The target is 60S ribosomal protein L30 from Capsicum: MVAAKKTKKTHESINNRLALVMKSGKFTLGYKTVLKTIRSSKAKLVIIANNCPPIRKSEIEYYAMLAKVGVHHYNGNNVDLGTACGKYYRVCCLSIIDPGDSDIIKSLPSDQ

The starting design was a 75-residue minibinder: GSEEDEEQIRKYEIFLRLDKRILKFYRELARELKRKKDKSPEDKRELKELEEDIKETEEMIAEIKEAIEEYKRRQ

Computed backbone of the complex, before any changes:
Amino acid sequence: MVAAKKTKKTHESINNRLALVMKSGKFTLGYKTVLKTIRSSKAKLVIIANNCPPIRKSEIEYYAMLAKVGVHHYNGNNVDLGTACGKYYRVCCLSIIDPGDSDIIKSLPSDQ
Amino acid sequence: GSEEDEEQIRKYEIFLRLDKRILKFYRELARELKRKKDKSPEDKRELKELEEDIKETEEMIAEIKEAIEEYKRRQ
């Protein structure tokens, strides 16, 4: 009972927090720009969809490890993540540069 | 300081080596797929995706090389 509520509420919370980043913060979407923000020390948190191609996922994780940037593995595919970002296209990964009014970084400790 | 620049160069060189290996892998996959005589619609779509991945990886490698040269000029 409690575990089921926590899981459902956690999913809703991440999508709401992402929507707030999209409205009030700074971010990039997509593989190439995410890696660029990690290299340039702009990225504060990276989120990766659960169907990101394994080689691309490993590349992002390695970049993030070297730059000490947190990575969150989103519990949804690139369609789900795109929708959560308010986009009409698939989003394989994204980088949060400035969470704005969102507490997403504080509320989503990295999986790594 | 110059120690910070050297560390950044070292990191960028690691990124460069990683992306070069990824590029080699993608090129090998694309080469294998191009050799198929009777490509399915899925094979054709996969090849197009590989070619896009190759182009993106080449562009990132160029960006990393440029960044390394910029840091070296500062030393």

The site was a mostly helical face of the target, where nonpolar and aromatic residues (Tyr31, Leu35, Ile55, Tyr62, Tyr63, Leu66) lay among charged ones (Lys32, Arg39, Arg56, Glu59). The binder's first helix ran from the target's Arg39 across to Ile55, and its second helix faced Lys32, Arg39 and Arg56. Every structure and outcome here was computed, and no binding was measured.

The first candidate combined Y12F and E63K. The binder's Tyr12 had rested on the target's Arg39 and hydrogen-bonded to its backbone, while Glu63 had formed salt bridges with Lys32 and Arg39. The pair was expected to hurt badly, and no reliable complex was predicted. A lysine facing positive residues was a plausible cause, though the lost tyrosine hydroxyl could also have mattered.

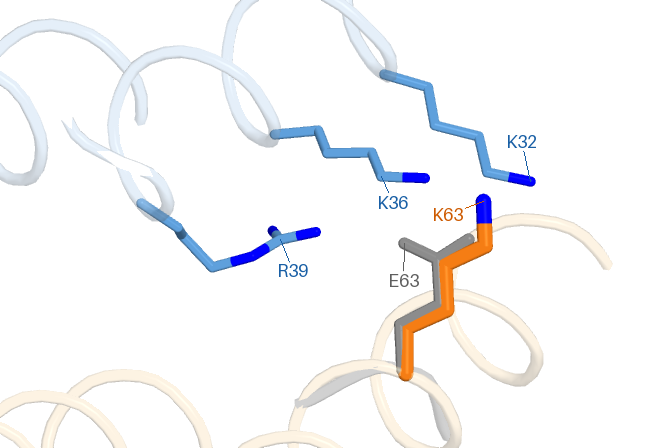
E63K on the earlier pose near the target's Lys32, Lys36 and Arg39, with the old side chain in gray, the new one in orange and target residues in blue. Here and below, any dashes link polar atoms that lie close in one sampled model; only those that persist from model to model count as bonds in the text.

E59I replaced the binder's Glu59, which had paired with the target's Lys32. This change alone was expected to do severe harm, leaving the binder without a dependable placement. Isoleucine cannot offer lysine an opposite charge, so the salt bridge was probably an important anchor.

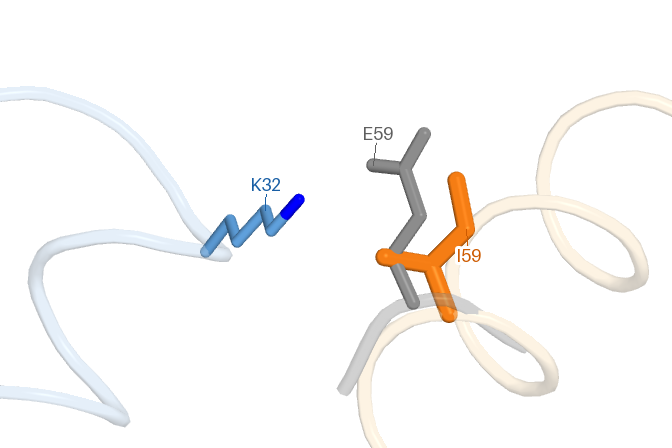
E59I beside the target's Lys32.

Next came L18P with E63S. The binder's Leu18 had lain against the target's Glu59, Tyr62 and Tyr63, and Glu63 still bridged to Lys32 and Arg39. Together they were expected to hurt greatly, and the binding arrangement became uncertain. Proline tends to break a helix and serine removes the charge, so either could have been responsible.

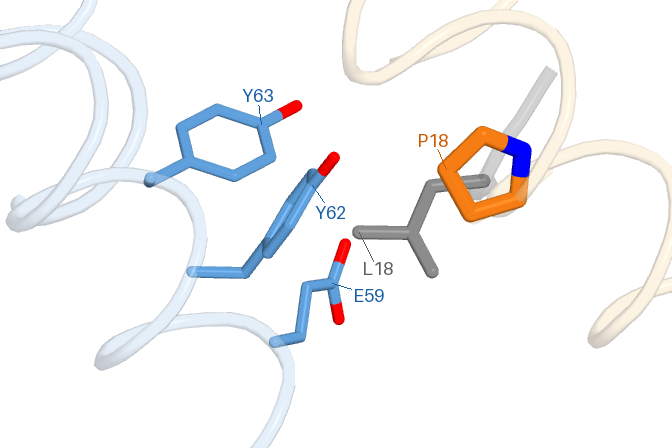
L18P on the earlier pose, with the target's Glu59, Tyr62 and Tyr63.

L18F changed the same leucine, this time alongside A67E, at a second-helix alanine with no lasting target contact. The combination was expected to help and became the running best. Phe18 lay against the target's Glu59 and Tyr62, Glu67 formed a salt bridge with Arg39, and the binder's Gln8 gained a hydrogen bond to the Arg39 backbone. Both the aromatic packing and the added charge pairing could have contributed.

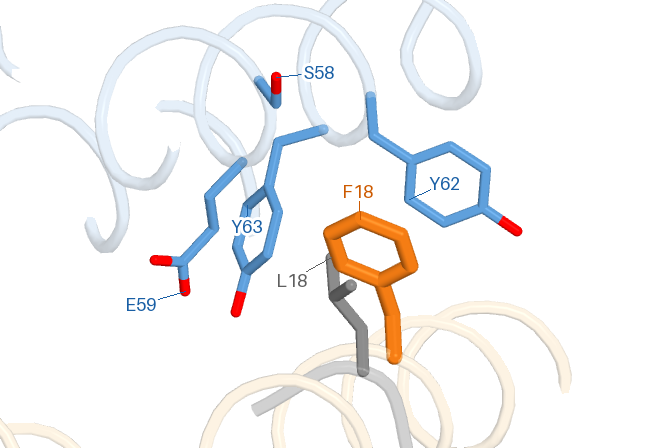
L18F among the target's Ser58, Glu59, Tyr62 and Tyr63.

I22L and Y26H altered the first helix, where Ile22 now touched the target's Glu59 and Tyr26 covered Ile55 and Arg56. This candidate was expected to hurt and was dropped. Leu22 reached both Ile55 and Glu59, but His26 kept only Ile55. The smaller ring may have covered the site less well, although the leucine's different shape could share the blame.

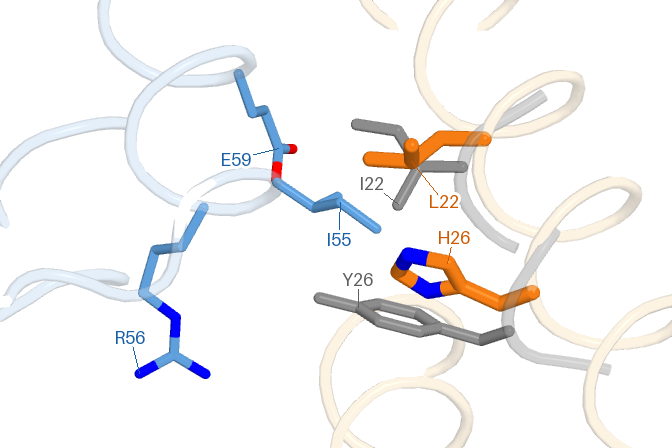
I22L and Y26H near the target's Ile55, Arg56 and Glu59.

E63V changed only the binder's Glu63, whose salt bridge in the running best went to Arg39. A large loss was expected, with no trustworthy pose remaining. A small, uncharged branch apparently could not stand in for an acid beside that arginine, and valine's poor fit in helices may have added to the cost.

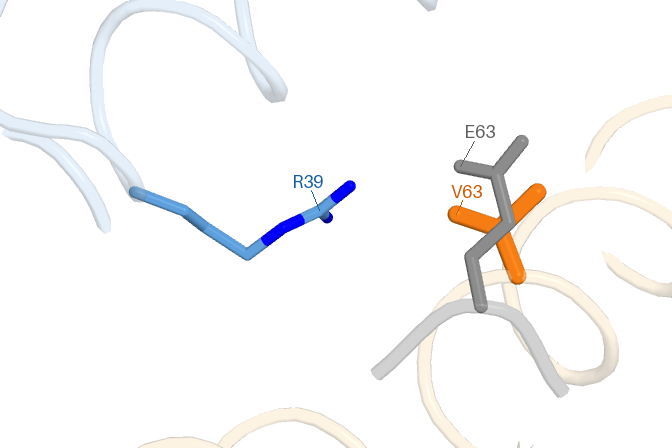
E63V beside the target's Arg39.

F15Y added a hydroxyl to the binder's Phe15, which sat against the target's Arg39, Tyr63 and Leu66. It was expected to help, and it was carried forward. Tyr15 kept the same neighbors, so the contacts did not explain the gain. A ring with a polar tip may simply have suited this partly charged spot.

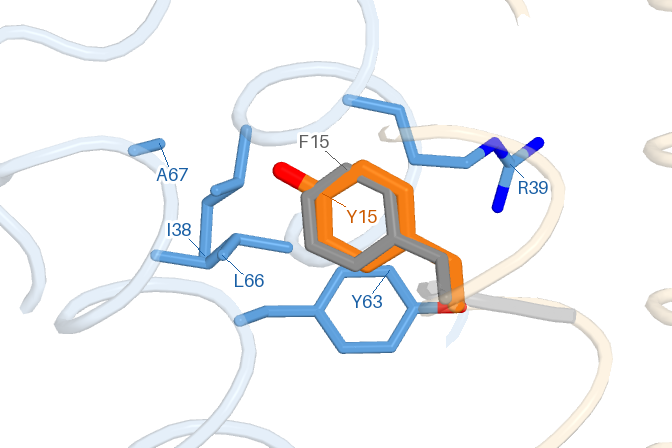
F15Y with the target's Arg39, Tyr63 and Leu66.

K11R swapped one positive side chain for another at the binder's Lys11, which only grazed the target's Leu66. It was expected to make little difference, and lysine stayed. Arg11 brushed Ser41 and Leu66, probably too lightly to matter. The binder's Tyr26, Asp53 and Thr57 also picked up contacts with Arg56, to no evident benefit.

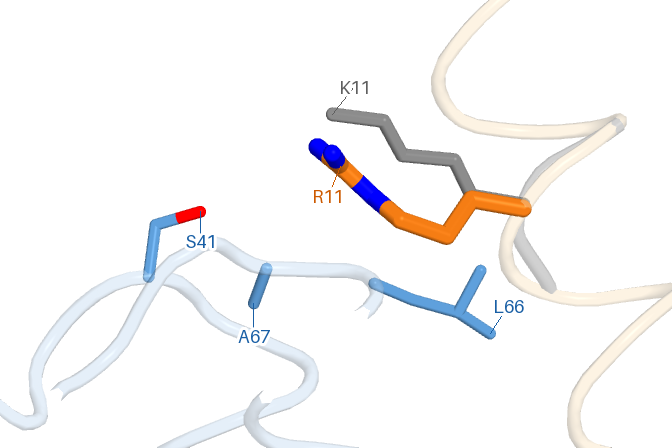
K11R near the target's Ser41, Leu66 and Ala67.

M60I acted on the second helix, where Met60 nestled against the target's Tyr31, Lys32 and Leu35. Isoleucine was expected to help here and joined the running best. It touched the same residues, while the binder's Asp53 backbone and Thr57 gained hydrogen bonds to Arg56 and Glu63 lost a salt bridge to Lys36. Similar Arg56 contacts had just appeared without benefit, so a stiffer side chain fitting the nonpolar patch seemed the likelier reason.

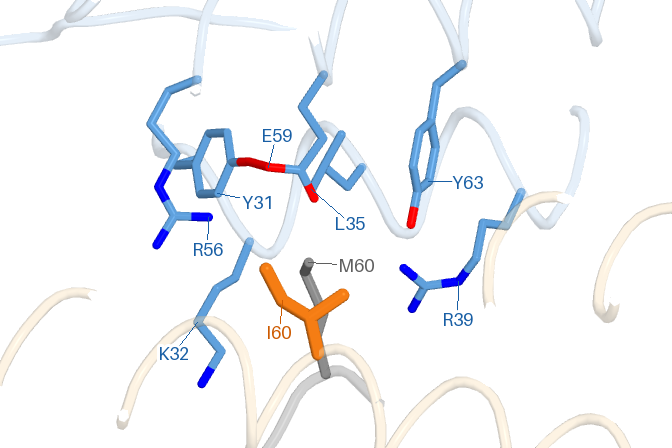
M60I with the target's Tyr31, Lys32, Leu35 and nearby residues.

K11R was then tried on the updated design, where Lys11 still only skimmed Leu66. Once more the expected effect was negligible, and the change was left out. Arginine again made glancing contact with Ser41 and Leu66, consistent with a position at the rim of the interface.

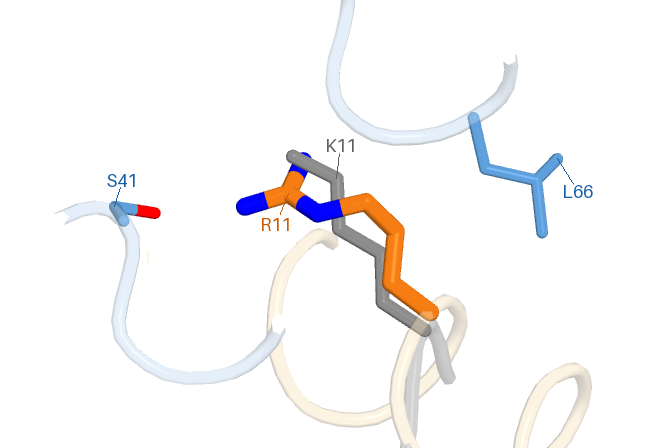
K11R beside the target's Ser41 and Leu66.

Y15K came paired with E59D. The binder's Tyr15 had lain against Arg39, Tyr63 and Leu66, and its Glu59 had bridged to Lys32. These changes were expected to hurt severely, and the prediction settled on no convincing complex. Lysine removed a ring and brought positive charge near Arg39, while aspartate shortened the reach toward Lys32. Their effects could not be separated.

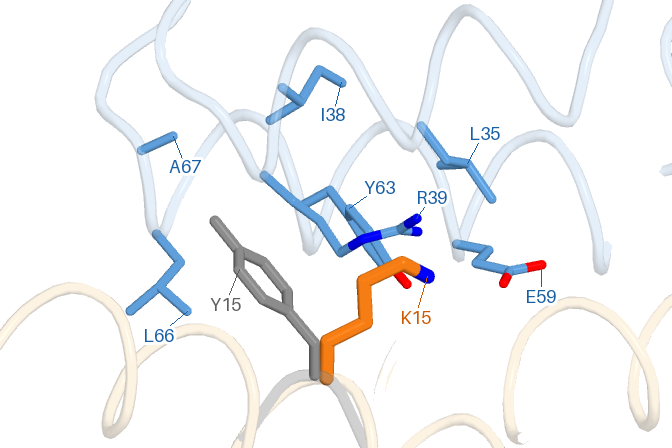
Y15K on the earlier pose, with the target's Arg39, Tyr63, Leu66 and nearby residues.

D53E lengthened the binder's Asp53, which held the target's Arg56 through a salt bridge and a backbone hydrogen bond. Neither help nor harm was expected, so aspartate remained. Glu53 preserved both interactions, suggesting that the flexible arginine could accommodate either length.

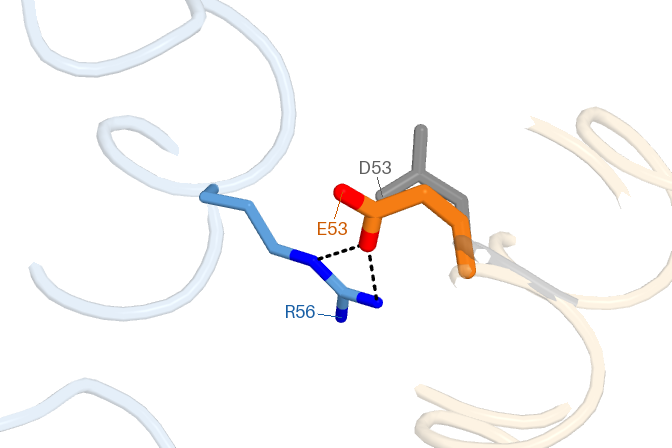
D53E beside the target's Arg56.

F18P and D19R changed neighbors in the first helix. Phe18 had contacted the target's Glu59 and Tyr62, and Asp19 had touched and hydrogen-bonded to Tyr63 while sitting near the like charge of Glu59. Heavy damage was expected, and no credible docking emerged. Arginine might have relieved that repulsion, but any benefit was probably swamped by proline distorting the helix or by the loss of the old contacts.

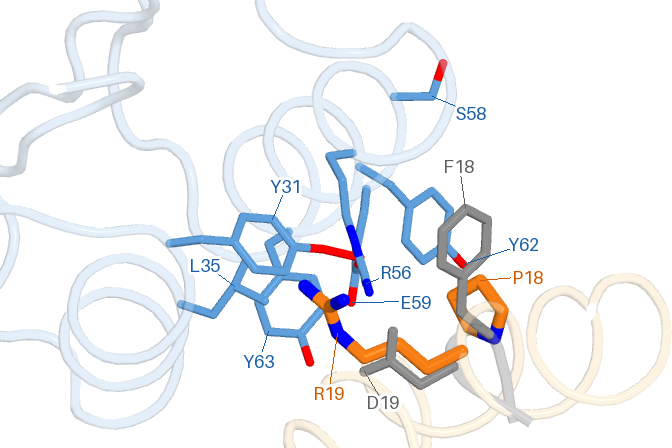
F18P and D19R on the earlier pose, with the target's Glu59, Tyr62, Tyr63 and nearby residues.

Another candidate joined Y12H to T57A. The binder's Tyr12 had leaned on Arg39, and Thr57 had hydrogen-bonded to Arg56. The pair was expected to help, and both entered the running best. His12 stayed on Arg39, and the binder's Gln8 moved its hydrogen bond from the Arg39 backbone to Ser41. Ala57 made no regular contact, and Asp53 lost its hold on Arg56. These contacts did not readily explain the gain, though alanine's preference for helices may have played a part.

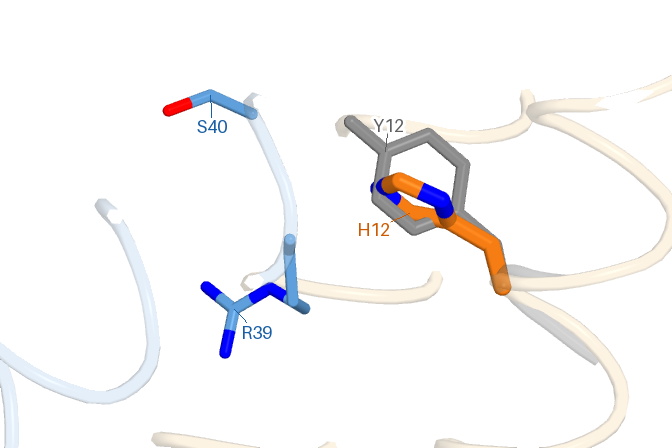
Y12H near the target's Arg39 and Ser40.

Q8D and F18L changed the binder's Gln8, now bonded to Ser41, and Phe18, still against the target's Glu59 and Tyr62. The expected result was roughly a tie, and neither was kept. Asp8 had no persistent contact, while Leu18 touched Glu59, Tyr62 and Tyr63. Unless the effects cancelled, the Ser41 bond was dispensable and leucine served about as well as phenylalanine, hinting that A67E had driven the earlier gain.

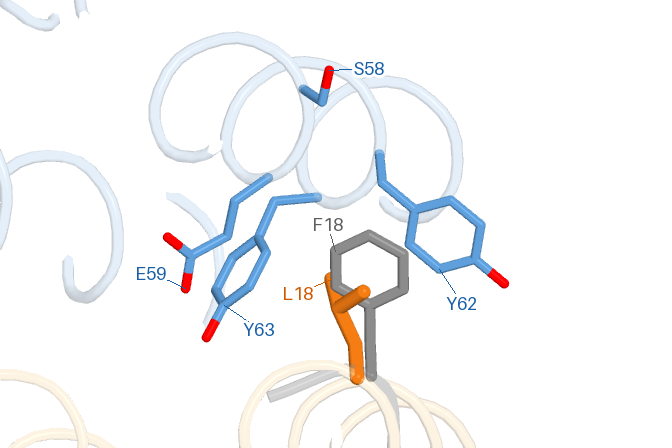
F18L among the target's Ser58, Glu59, Tyr62 and Tyr63.

E63D shortened the binder's Glu63, the partner of Arg39. It was expected to leave binding essentially unchanged, and glutamate was retained. Asp63 lost the salt bridge and made only faint contact with Lys32 and Arg39. Given how poorly valine had fared, negative charge in this area seemed to matter more than a particular bridge.

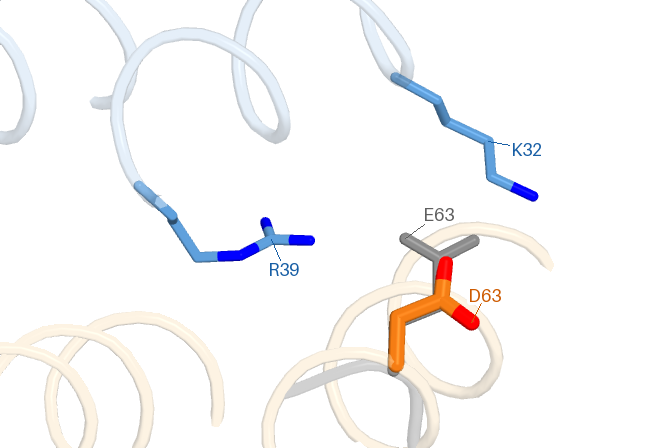
E63D near the target's Lys32 and Arg39.

F18R was combined with I22L. Phe18 had rested on the target's Glu59 and Tyr62, and Ile22 on Ile55 and Glu59. This candidate was expected to hurt a great deal. The binder took up a different pose, with Arg18 bridging to the target's Glu61 and Leu22 against Pro54 and Ile55. The new charge may have drawn the helix away from its nonpolar seat, though I22L was not tested alone.

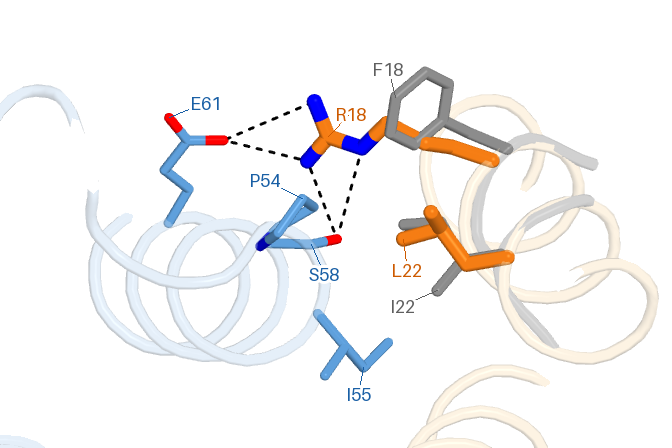
F18R and I22L near the target's Pro54, Ile55, Ser58 and Glu61, with the old binder laid onto the new pose.

F25M replaced the ring of the binder's Phe25, which lay on the target's Ile55. No real change was expected, and phenylalanine stayed. Met25 covered the same residue, suggesting that a sizable nonpolar side chain was enough there.

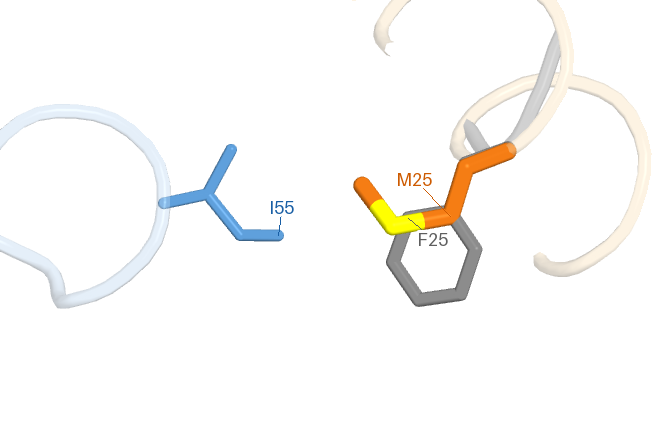
F25M beside the target's Ile55.

The best design overall carried Y12H, F15Y, L18F, T57A, M60I and A67E. It had a confidently modelled interface and was predicted to bind far better than the start. Its sequence was: GSEEDEEQIRKHEIYLRFDKRILKFYRELARELKRKKDKSPEDKRELKELEEDIKEAEEIIAEIKEEIEEYKRRQ

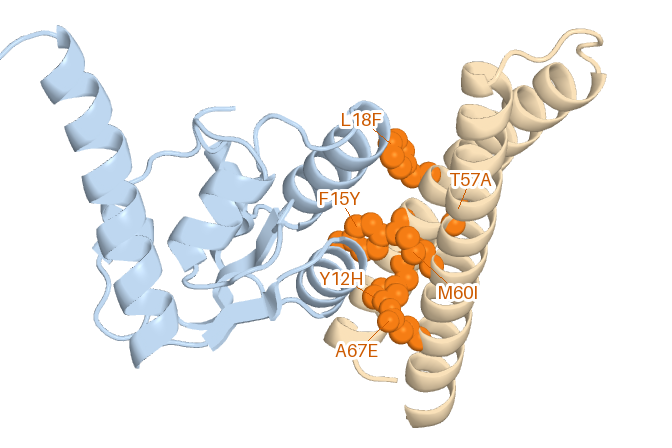
The final complex, with the target in pale blue, the binder in pale orange and side chains that differ from the start as orange spheres.

For this target, the predictions favored an acidic second helix facing Lys32 and Arg39: glutamate at binder position 59, either acid at 63 and probably glutamate at 67. Among these acids, isoleucine was preferred to methionine at 60, against the target's Tyr31 and Lys32. The contacts that binder positions 53 and 57 made with Arg56 appeared less important.

On the first helix, the predictions favored tyrosine at 15 against the target's Arg39, Tyr63 and Leu66, phenylalanine or leucine at 18 against Tyr62, and phenylalanine or methionine at 25 against Ile55. The binder's Ile22 and Tyr26 were best left in place on the available evidence, while positions 8 and 11 looked tolerant. The clearest thing to avoid was trading the acid at 59 or 63 for a nonpolar branch. Proline at 18 and positive charge at 15, 18, 19 or 63 also looked risky, although each was seen only alongside another change.